# Mutating a nanobody against an Imm8 family immunity protein

Our target is an Imm8 family immunity protein from Gammaproteobacteria.

Here is its sequence: RYITRKVRLKPEVKSYDCIDYDPIDTYKFDDPDDVDFWINFTIGPVDFDGGDNFQVRVATFSNIGRNESPRHCILIDKFSFSQVISKVSEFLSKCEGRDWEEVSIKLSEFMCWEFQDYKPYREE

And here is the starting nanobody, numbered sequentially along the chain: QVQLQESGGGLVQAGGSLRLSCAASGSVSGDDYMGWYRQAPGKQREFVAISHEPDIYYAGSVKGRFTISRDNAKNTVYLQMNSLEPEDTAVYYCNVITPTSGYWGQGTQVTVSA

Structure prediction before any mutation:
Amino acid sequence: RYITRKVRLKPEVKSYDCIDYDPIDTYKFDDPDDVDFWINFTIGPVDFDGGDNFQVRVATFSNIGRNESPRHCILIDKFSFSQVISKVSEFLSKCEGRDWEEVSIKLSEFMCWEFQDYKPYREE
Amino acid sequence: QVQLQESGGGLVQAGGSLRLSCAASGSVSGDDYMGWYRQAPGKQREFVAISHEPDIYYAGSVKGRFTISRDNAKNTVYLQMNSLEPEDTAVYYCNVITPTSGYWGQGTQVTVSA
């Protein structure tokens, strides 16, 4: 008697945007050694359409202020979009789960999840 | 809930050396950033050095003169400051950054006389 293997969901970046620096992937910063801004990532399961929005702060070490919380922050020495994507992808590789709720909880340790504190819908 | 205690500051003549220490209480892992910032009177706080093992980063103004190191068994980060210049005069702050929180010490004064 064989037990059916459970399918594990893997997250992937579906899209990204940044209101302040558009388009962020080609934007030329005047001083890439001194940045502090937020990027939105739409992240969802591989092979499924859509996803949830997660926001992450990207800051150079020069911008960590007194008494600020660095929660949901990617710290870099010099801005590079490819470096940011690499760090996000590395993090996503650690975030597999049995369902999207499990994946989203893991993602929320490092990114600001739009559904923070969401309670599951109960069917009648 | 990381508490940080800096030590090792003081007065030194230009060309001299000092070693700063910062002991952290609580859980600090090798994945956490530990480092140093400084603030001179009338200036904004500036980055000095940070360790995020195995990577180490320095501000350009101190590279080659300052060395950051860690002793993870003691939850302690060090800043060896050599070839000190009057421009290095500042309050030096220890900093620990975890994925969820940032922690700062109260600072230690370093004064470099001409």
């Amino acid at each position: 008697r064989y037990i059916t293997r459970k399918v594990r969901l893997k997250p992937e970046v579906k899209s990204y945007d940044c209101i302040d620096y558009d388009p962020i992937d080609t934007y030329k910063f005047d001083d890439p050694d001194d940045v502090d801004f937020w990027i939105n990532f739409t992240i969802g399961p591989v092979d499924f359409d859509g996803g949830d929005n997660f926001q992450v702060r990207v800051a150079t070490f020069s911008n960590i202020g007194r008494n600020e919380s660095p929660r949901h922050c990617i710290l870099i020495d010099k801005f590079s979009f490819s470096q940011v994507i690499s760090k996000v992808s590395e993090f996503l590789s650690k975030c597999e789960g049995r369902d999207w709720e499990e994946v989203s909880i893991k993602l929320s340790e490092f990114m600001c999840w739009e559904f923070q504190d969401y309670k599951p819908y109960r069917e009648e | 809930q990381v508490q940080l205690q800096e030590s090792g500051g003081g007065l030194v003549q230009a060309g001299g050396s000092l070693r700063l220490s910062c002991a952290a209480s609580g859980s600090v892992s090798g994945d956490d950033y530990m480092g140093w910032y400084r603030q001179a009177p009338g200036k904004q706080r500036e980055f000095v050095a940070i360790s995020h093992e195995p990577d180490i980063y320095y501000a350009g103004s101190v590279k080659g003169r300052f060395t950051i190191s860690r002793d993870n068994a003691k939850n302690t980060v060090y800043l060896q400051m050599n070839s000190l210049e009057p421009e290095d005069t500042a309050v030096y702050y220890c900093n620990v950054i975890t994925p969820t929180s940032g922690y700062w010490g109260q600072g230690t004064q370093v004064t470099v006389s001409a």

Every structure and every effect we discuss is computed, and none has been confirmed by experiment.

## Tyr33His + Tyr57Arg

We begin with Tyr33His + Tyr57Arg, and predicted affinity decreases sharply. In the starting nanobody, Tyr33 of CDR1 rests against the target's Phe61 and Leu75, while Tyr57 of CDR2 meets its Phe61 and Asp77. With both replaced, the complex cannot be modelled reliably. Lost aromatic packing is a plausible cause, though we cannot divide the blame. The starting sequence remains our working design.

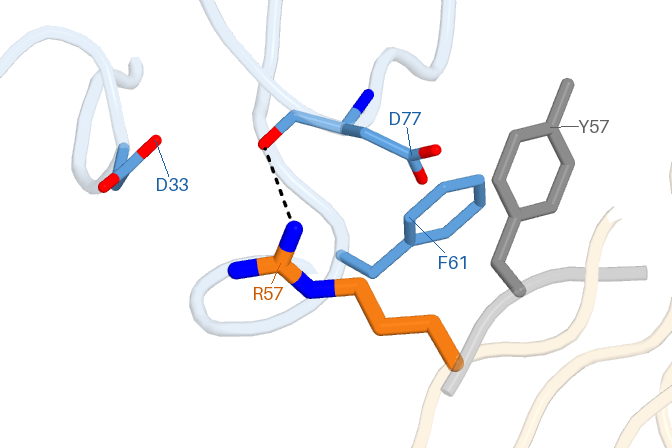
Tyr57Arg, with the old side chain in gray, the new one in orange, and target residues Asp33, Phe61 and Asp77 in blue. Dashes in these pictures mark polar contacts in a single prediction; a bond that most other predictions lack is treated as absent in the text.

## Tyr57Lys

Now take Tyr57Lys alone, which is predicted to be harmful. You might expect a lysine to pair well with the target's Asp77, but the tyrosine also lies against target Phe61, and the variant finds no convincing binding position. A flexible, charged chain seems a poor substitute for that ring, so we keep the tyrosine.

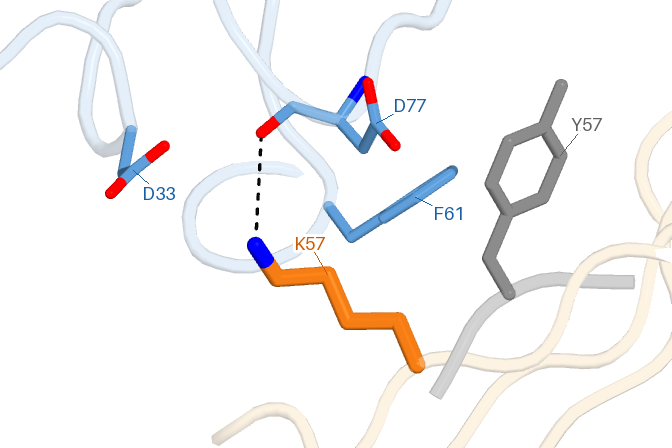
Tyr57Lys beside the target's Asp33, Phe61 and Asp77.

## Pro99Leu + Thr100Phe + Gly102Gln

Over in CDR3, Pro99Leu + Thr100Phe + Gly102Gln increases predicted affinity. Gly102 only grazes the target, whereas Gln102 packs against target Ile64 and Pro70 and hydrogen-bonds to the backbone of Gly65 and Glu68. An amide suits such a loop, where backbone groups are often free to take a partner.

Phe100 settles against the target's Arg71 and Glu109, which threonine hardly reaches, while Leu99 touches target Phe110 more lightly than proline does. The nanobody's Trp104 also gains packing and a backbone hydrogen bond at target Arg66. We cannot credit any single mutation, and all three enter the working design.

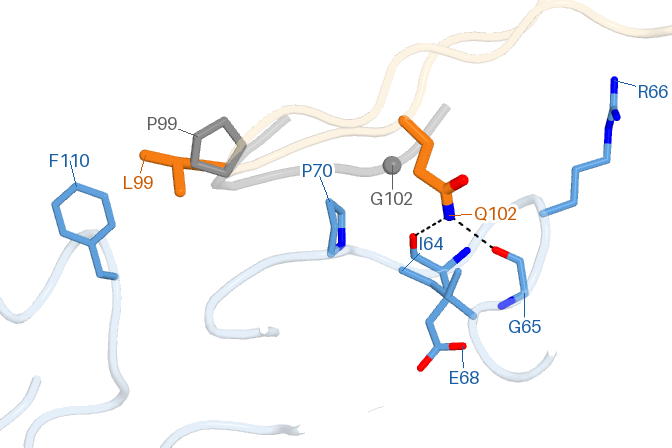
Gly102Gln and Pro99Leu with target residues Ile64, Gly65, Arg66, Glu68, Pro70 and Phe110.

## Tyr57Arg + Gln102Phe

With Tyr57Arg + Gln102Phe, predicted affinity decreases a great deal. Arginine removes the ring that lies against the target's Phe61, and a phenylalanine side chain cannot hydrogen-bond to the backbone of target Gly65 and Glu68. Either loss could matter, but the modelled complex is too uncertain to show new contacts. Neither mutation is kept.

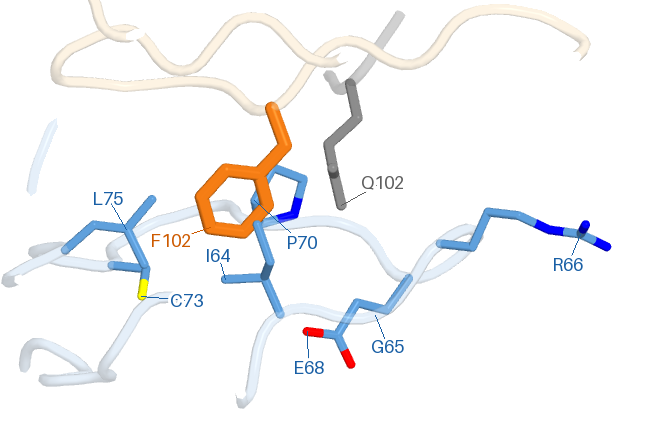
Gln102Phe among target residues including Ile64, Gly65, Glu68 and Pro70.

## Tyr33Pro + Tyr57Leu

The pair Tyr33Pro + Tyr57Leu is predicted to be very harmful. In the working design both tyrosines touch the target's Phe61, and Tyr33 also hydrogen-bonds to the backbone of target Leu75. Neither replacement offers an aromatic ring or a hydroxyl, and proline may distort CDR1. That is inference, since the variant has no dependable placement, and we set it aside.

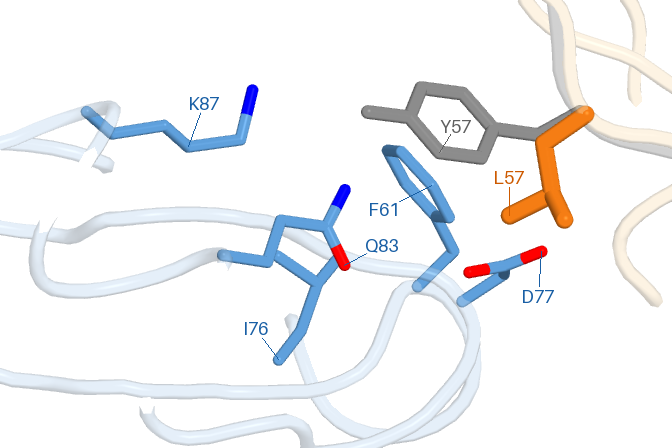
Tyr57Leu, overlaid on the earlier design's pose, with target residues including Phe61, Ile76 and Asp77.

## Val28Ile

Next comes Val28Ile, and predicted affinity is essentially unchanged. This CDR1 position makes no lasting contact with the target as either valine or isoleucine, so the extra carbon presumably has nothing to work against. The working design keeps its valine.

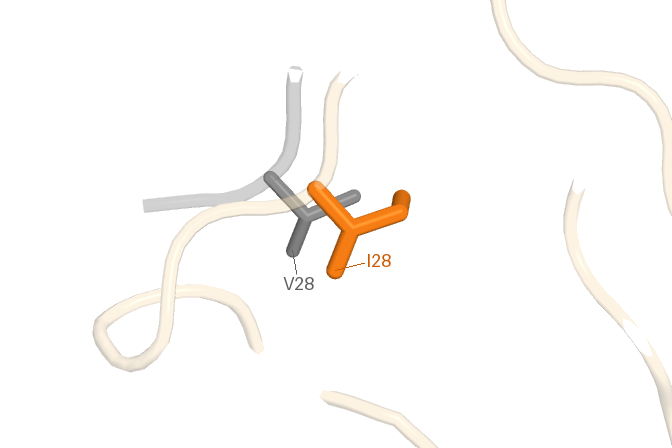
Val28Ile, with no target residue near enough to draw.

## Tyr57Val + Ile97Val

Tyr57Val + Ile97Val brings a large decrease in predicted affinity. Both mutations shrink a side chain at the interface: Tyr57 lies against the target's Phe61 and Asp77, and Ile97, in CDR3, against its Pro70 and Leu75. The valines may leave those surfaces poorly covered, although we have no trustworthy complex in which to check. We keep neither.

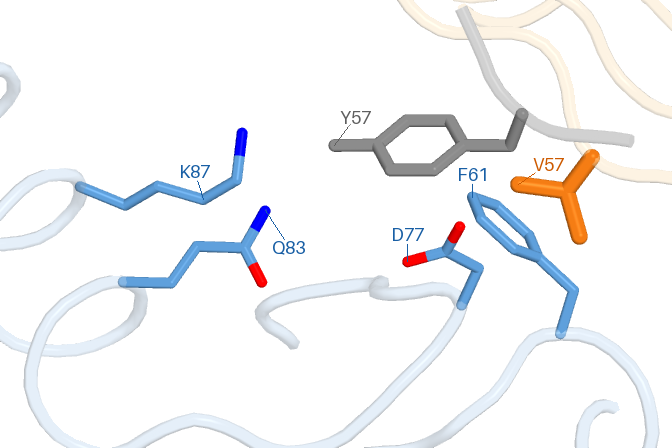
Tyr57Val near the target's Phe61, Asp77, Gln83 and Lys87.

## Ile97Val + Phe100Tyr

For Ile97Val + Phe100Tyr, predicted affinity decreases. Val97 still meets the target's Pro70 and Leu75, and both it and the nanobody's Tyr37 now reach target Ile64. Tyr100 stays against target Arg71 and trades packing on Glu109 for a hydrogen bond.

So far that sounds reasonable, but look further along the nanobody: Trp104 loses its packing and its backbone hydrogen bond at target Arg66. That loss may outweigh the local gains, and the working design stays as it is.

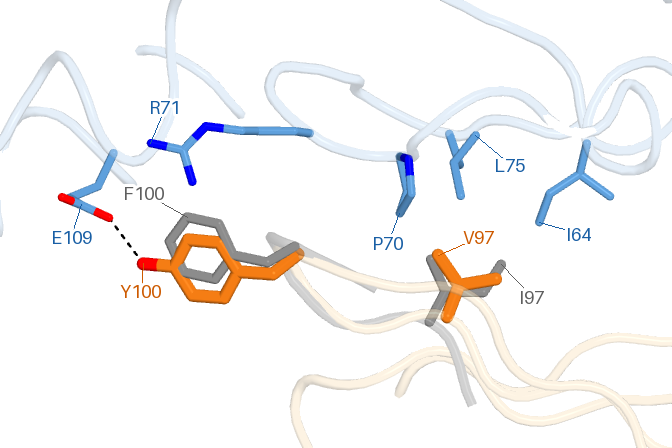
Phe100Tyr and Ile97Val with target residues Ile64, Pro70, Arg71, Leu75 and Glu109.

## Tyr33Val + Phe100Asn + Ser101Val

Together, Tyr33Val + Phe100Asn + Ser101Val are predicted to be strongly harmful. We give up the Tyr33 ring against the target's Phe61 and Leu75, and the Phe100 ring against its Arg71 and Glu109; Ser101 only brushes target Pro70. No reliable arrangement emerges for the variant, so we cannot say which mutation does the damage. All three are dropped.

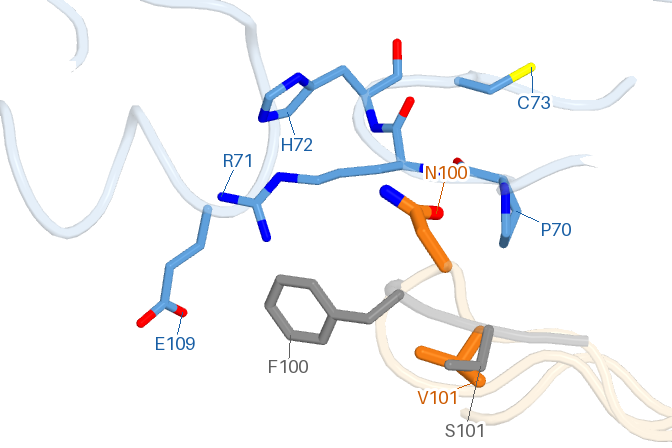
Phe100Asn and Ser101Val, overlaid on the earlier design's pose, with target residues including Pro70, Arg71 and Glu109.

## Asp55Trp + Tyr57Met + Gln102His

Predicted affinity decreases steeply with Asp55Trp + Tyr57Met + Gln102His. Asp55 of CDR2 only skims the target's Lys87, but Tyr57 packs against target Phe61 and Gln102 bonds to the backbone of target Gly65 and Glu68. Disturbing those closer contacts seems the likelier problem, though the variant cannot be placed with any certainty. We carry nothing forward.

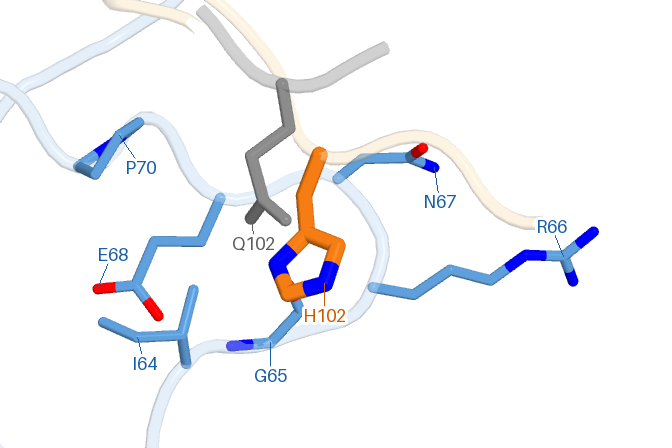
Gln102His alongside the target's Ile64 through Glu68 and Pro70.

## His52Asn

The single mutation His52Asn is predicted to be helpful. Histidine at this CDR2 position makes glancing contact with the target's Lys87, and asparagine has no persistent target contact at all. Here we can assign the gain to one mutation, yet the contacts do not explain it. Asn52 joins the working design.

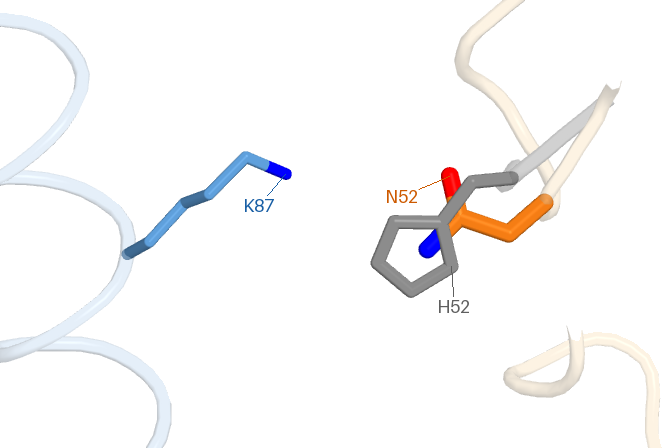
His52Asn with the target's Lys87.

## Tyr57Trp + Leu99Ile

When we come to Tyr57Trp + Leu99Ile, predicted affinity decreases. Tryptophan preserves the packing against the target's Phe61 and Asp77 and even adds a hydrogen bond to Asp77. Isoleucine rests on target Phe110, as leucine does in the current working design. These contacts offer no clear reason for the decrease, and we stay with tyrosine and leucine.

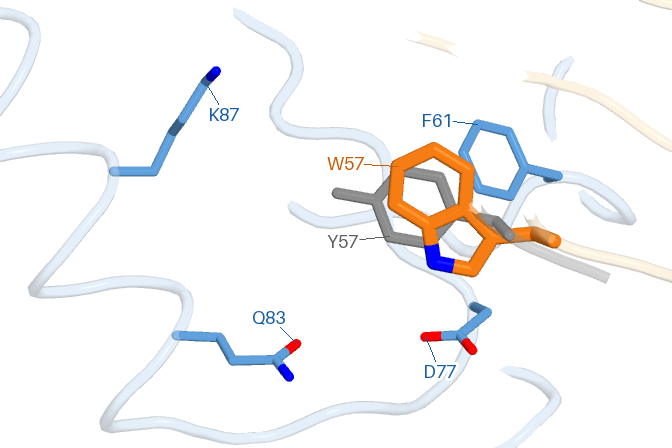
Tyr57Trp with target residues Phe61, Asp77, Gln83 and Lys87.

## Tyr57Gln

On its own, Tyr57Gln is predicted to be very harmful. Glutamine still touches the target's Phe61 and Asp77, adds its Ile76, and hydrogen-bonds to the Asp77 backbone. Meanwhile, the nanobody's Tyr33 loses its packing against target Leu75. My reading is that tyrosine's particular shape supports this whole patch in a way that a new hydrogen bond cannot replace. Tyr57 stays.

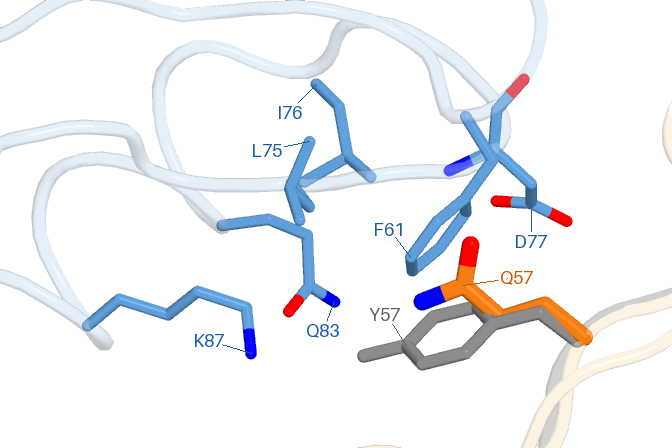
Tyr57Gln among target residues including Phe61, Leu75, Ile76 and Asp77.

## Asp55Asn + Ile56Met

Staying in CDR2, Asp55Asn + Ile56Met increases predicted affinity. Neither position holds a consistent contact with the target, before or after, so the interface gives us no direct explanation. Removing a negative charge or a branched side chain might alter how the loop sits, but that is conjecture. Both mutations go into the working design.

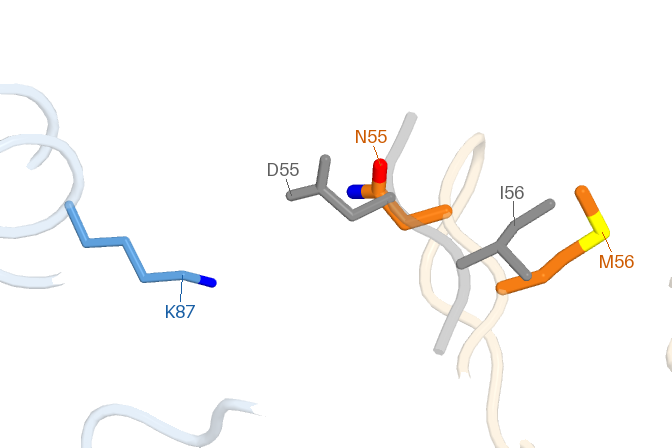
Asp55Asn and Ile56Met, drawn with the target's Lys87.

## Tyr33Trp + Leu99Ser + Ser101Thr

The combination Tyr33Trp + Leu99Ser + Ser101Thr is predicted to be harmless, with no real gain either. Trp33 keeps an aromatic ring against the target's Phe61, although it no longer packs against Leu75. In this comparison, position 99 only grazes target Pro70 and Arg71, and position 101 only Pro70, whichever residues they hold. This suggests some tolerance at all three sites, but the working design is unchanged.

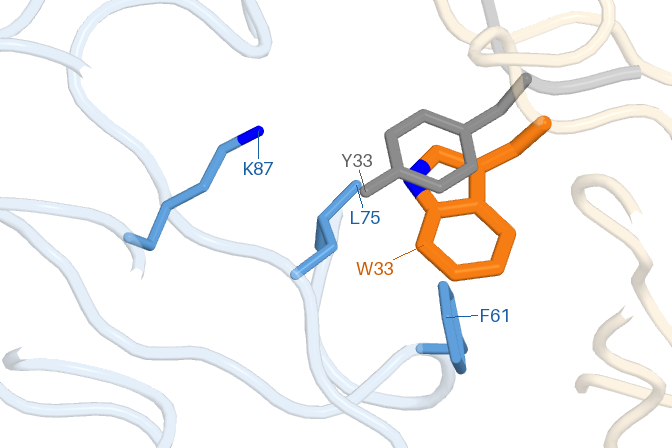
Tyr33Trp with target residues Phe61, Leu75 and Lys87.

## Leu99Tyr + Gln102Tyr

With Leu99Tyr + Gln102Tyr, we see a decrease in predicted affinity. Tyr99 engages more than leucine, packing against the target's Arg71 and Glu109 and bonding to the Glu109 backbone. Tyr102 spreads over target Ile64 and Asn67 through Pro70, and the nanobody's Tyr37 and Ile97 also pick up Ile64.

Now consider the cost. Glutamine's hydrogen bonds to target Gly65 and Glu68 disappear, and the nanobody's Arg45 and Trp104 both let go of target Arg66. The added packing apparently does not make up for that, so we keep neither mutation.

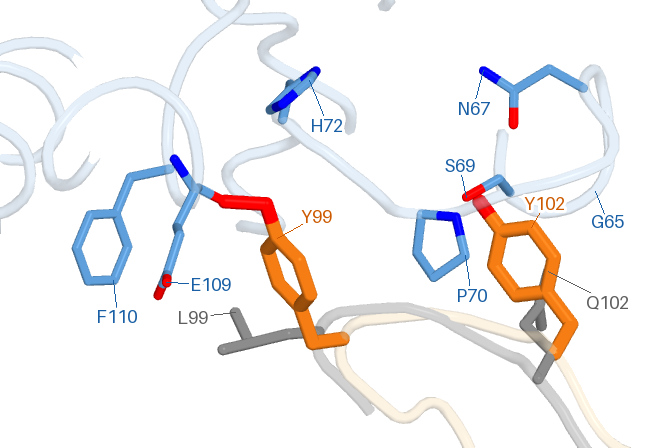
Gln102Tyr and Leu99Tyr with target residues including Gly65, Asn67, Pro70, Glu109 and Phe110.

## Asn52His + Phe100Thr + Ser101Glu

Asn52His + Phe100Thr + Ser101Glu leaves predicted affinity about where it is. His52 regains its faint contact with the target's Lys87, Thr100 packs against target Arg71 as phenylalanine does, and Glu101, like serine, just skims target Pro70. Since this variant undoes a mutation predicted to be helpful, opposing effects may be cancelling. We do not adopt it.

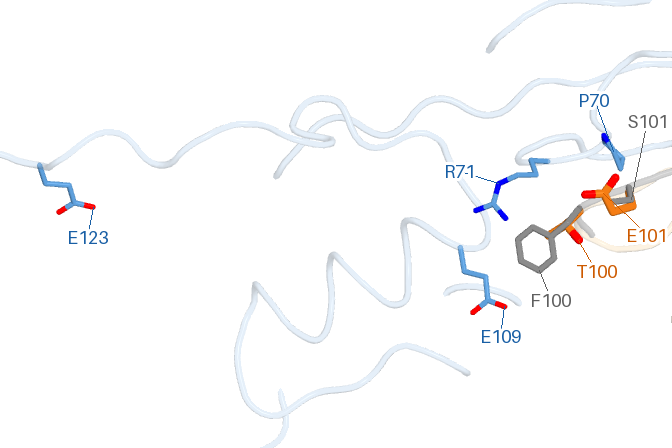
Phe100Thr and Ser101Glu near the target's Pro70, Arg71, Glu109 and Glu123.

## Phe100Thr + Ser101Val

For Phe100Thr + Ser101Val, predicted affinity increases. Thr100 maintains the packing against the target's Arg71, and Val101 touches target Pro70 as lightly as serine does, so the contacts leave the gain unexplained. Both new side chains branch close to the backbone and might steady CDR3, but we cannot separate their contributions. The working design takes both.

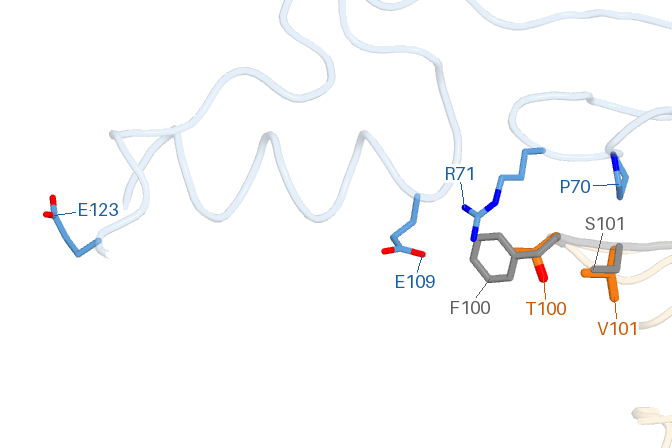
Phe100Thr and Ser101Val near the target's Pro70, Arg71, Glu109 and Glu123.

## His52Asn + Asp55Asn + Ile56Met + Pro99Leu + Ser101Val + Gly102Gln

That brings us to the best design overall: QVQLQESGGGLVQAGGSLRLSCAASGSVSGDDYMGWYRQAPGKQREFVAISNEPNMYYAGSVKGRFTISRDNAKNTVYLQMNSLEPEDTAVYYCNVITLTVQYWGQGTQVTVSA

It carries these six mutations, with position 100 back at its original threonine. Its predicted affinity is far higher than the starting nanobody's, and its interface is modelled with confidence.

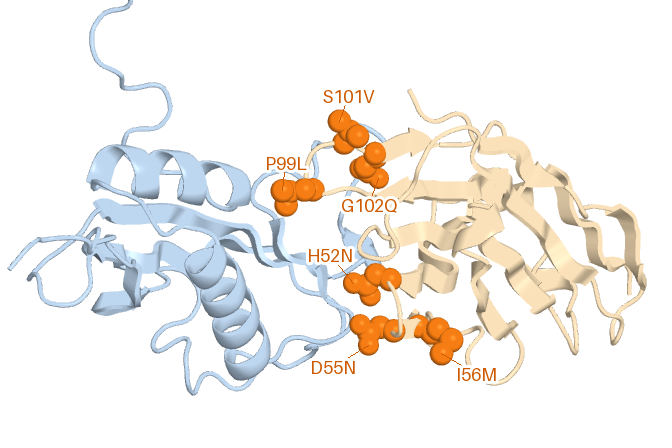
The whole final complex, with the target in pale blue, the nanobody in pale orange, and side chains that differ from the start as orange spheres.

## What this target wants from a binder

First, the predictions favor an aromatic and hydrophobic surround for the target's Phe61, which sits in a helix. The nanobody's Tyr33, Phe47, Ile50 and Tyr57 pack against it, and Tyr37 hydrogen-bonds to its backbone. Tyrosine is the choice at 57, where every variant with a replacement fares worse, although only lysine and glutamine are tested alone. Position 33 seems to prefer a large aromatic ring, with tyrosine also bonding to the backbone of target Leu75.

Second, they favor hydrogen bonds to the backbone of the target loop that begins at Ile64. The nanobody's Gln102 bonds to target Gly65 and Glu68, while framework residues Arg45 and Trp104 bond to target Ile64 and Arg66, respectively. Nearby, the nanobody's Ile97 provides hydrophobic packing against target Pro70 and Leu75; both variants that shorten it do worse, though each carries another mutation.

Third, there is latitude at the edges. The nanobody's Leu99 meets target Phe110 but appears replaceable, and threonine at 100, paired with Val101, is enough against target Arg71. Asn52, and Asn55 together with Met56, are favored in CDR2 without any steady target contact.

As for what to avoid, the predictions argue against replacing Tyr57 and, with less certainty because the mutations come in groups, against smaller residues at 33 or rings at 102. They also favor keeping the hold on target Arg66 over gaining new contacts elsewhere at its expense.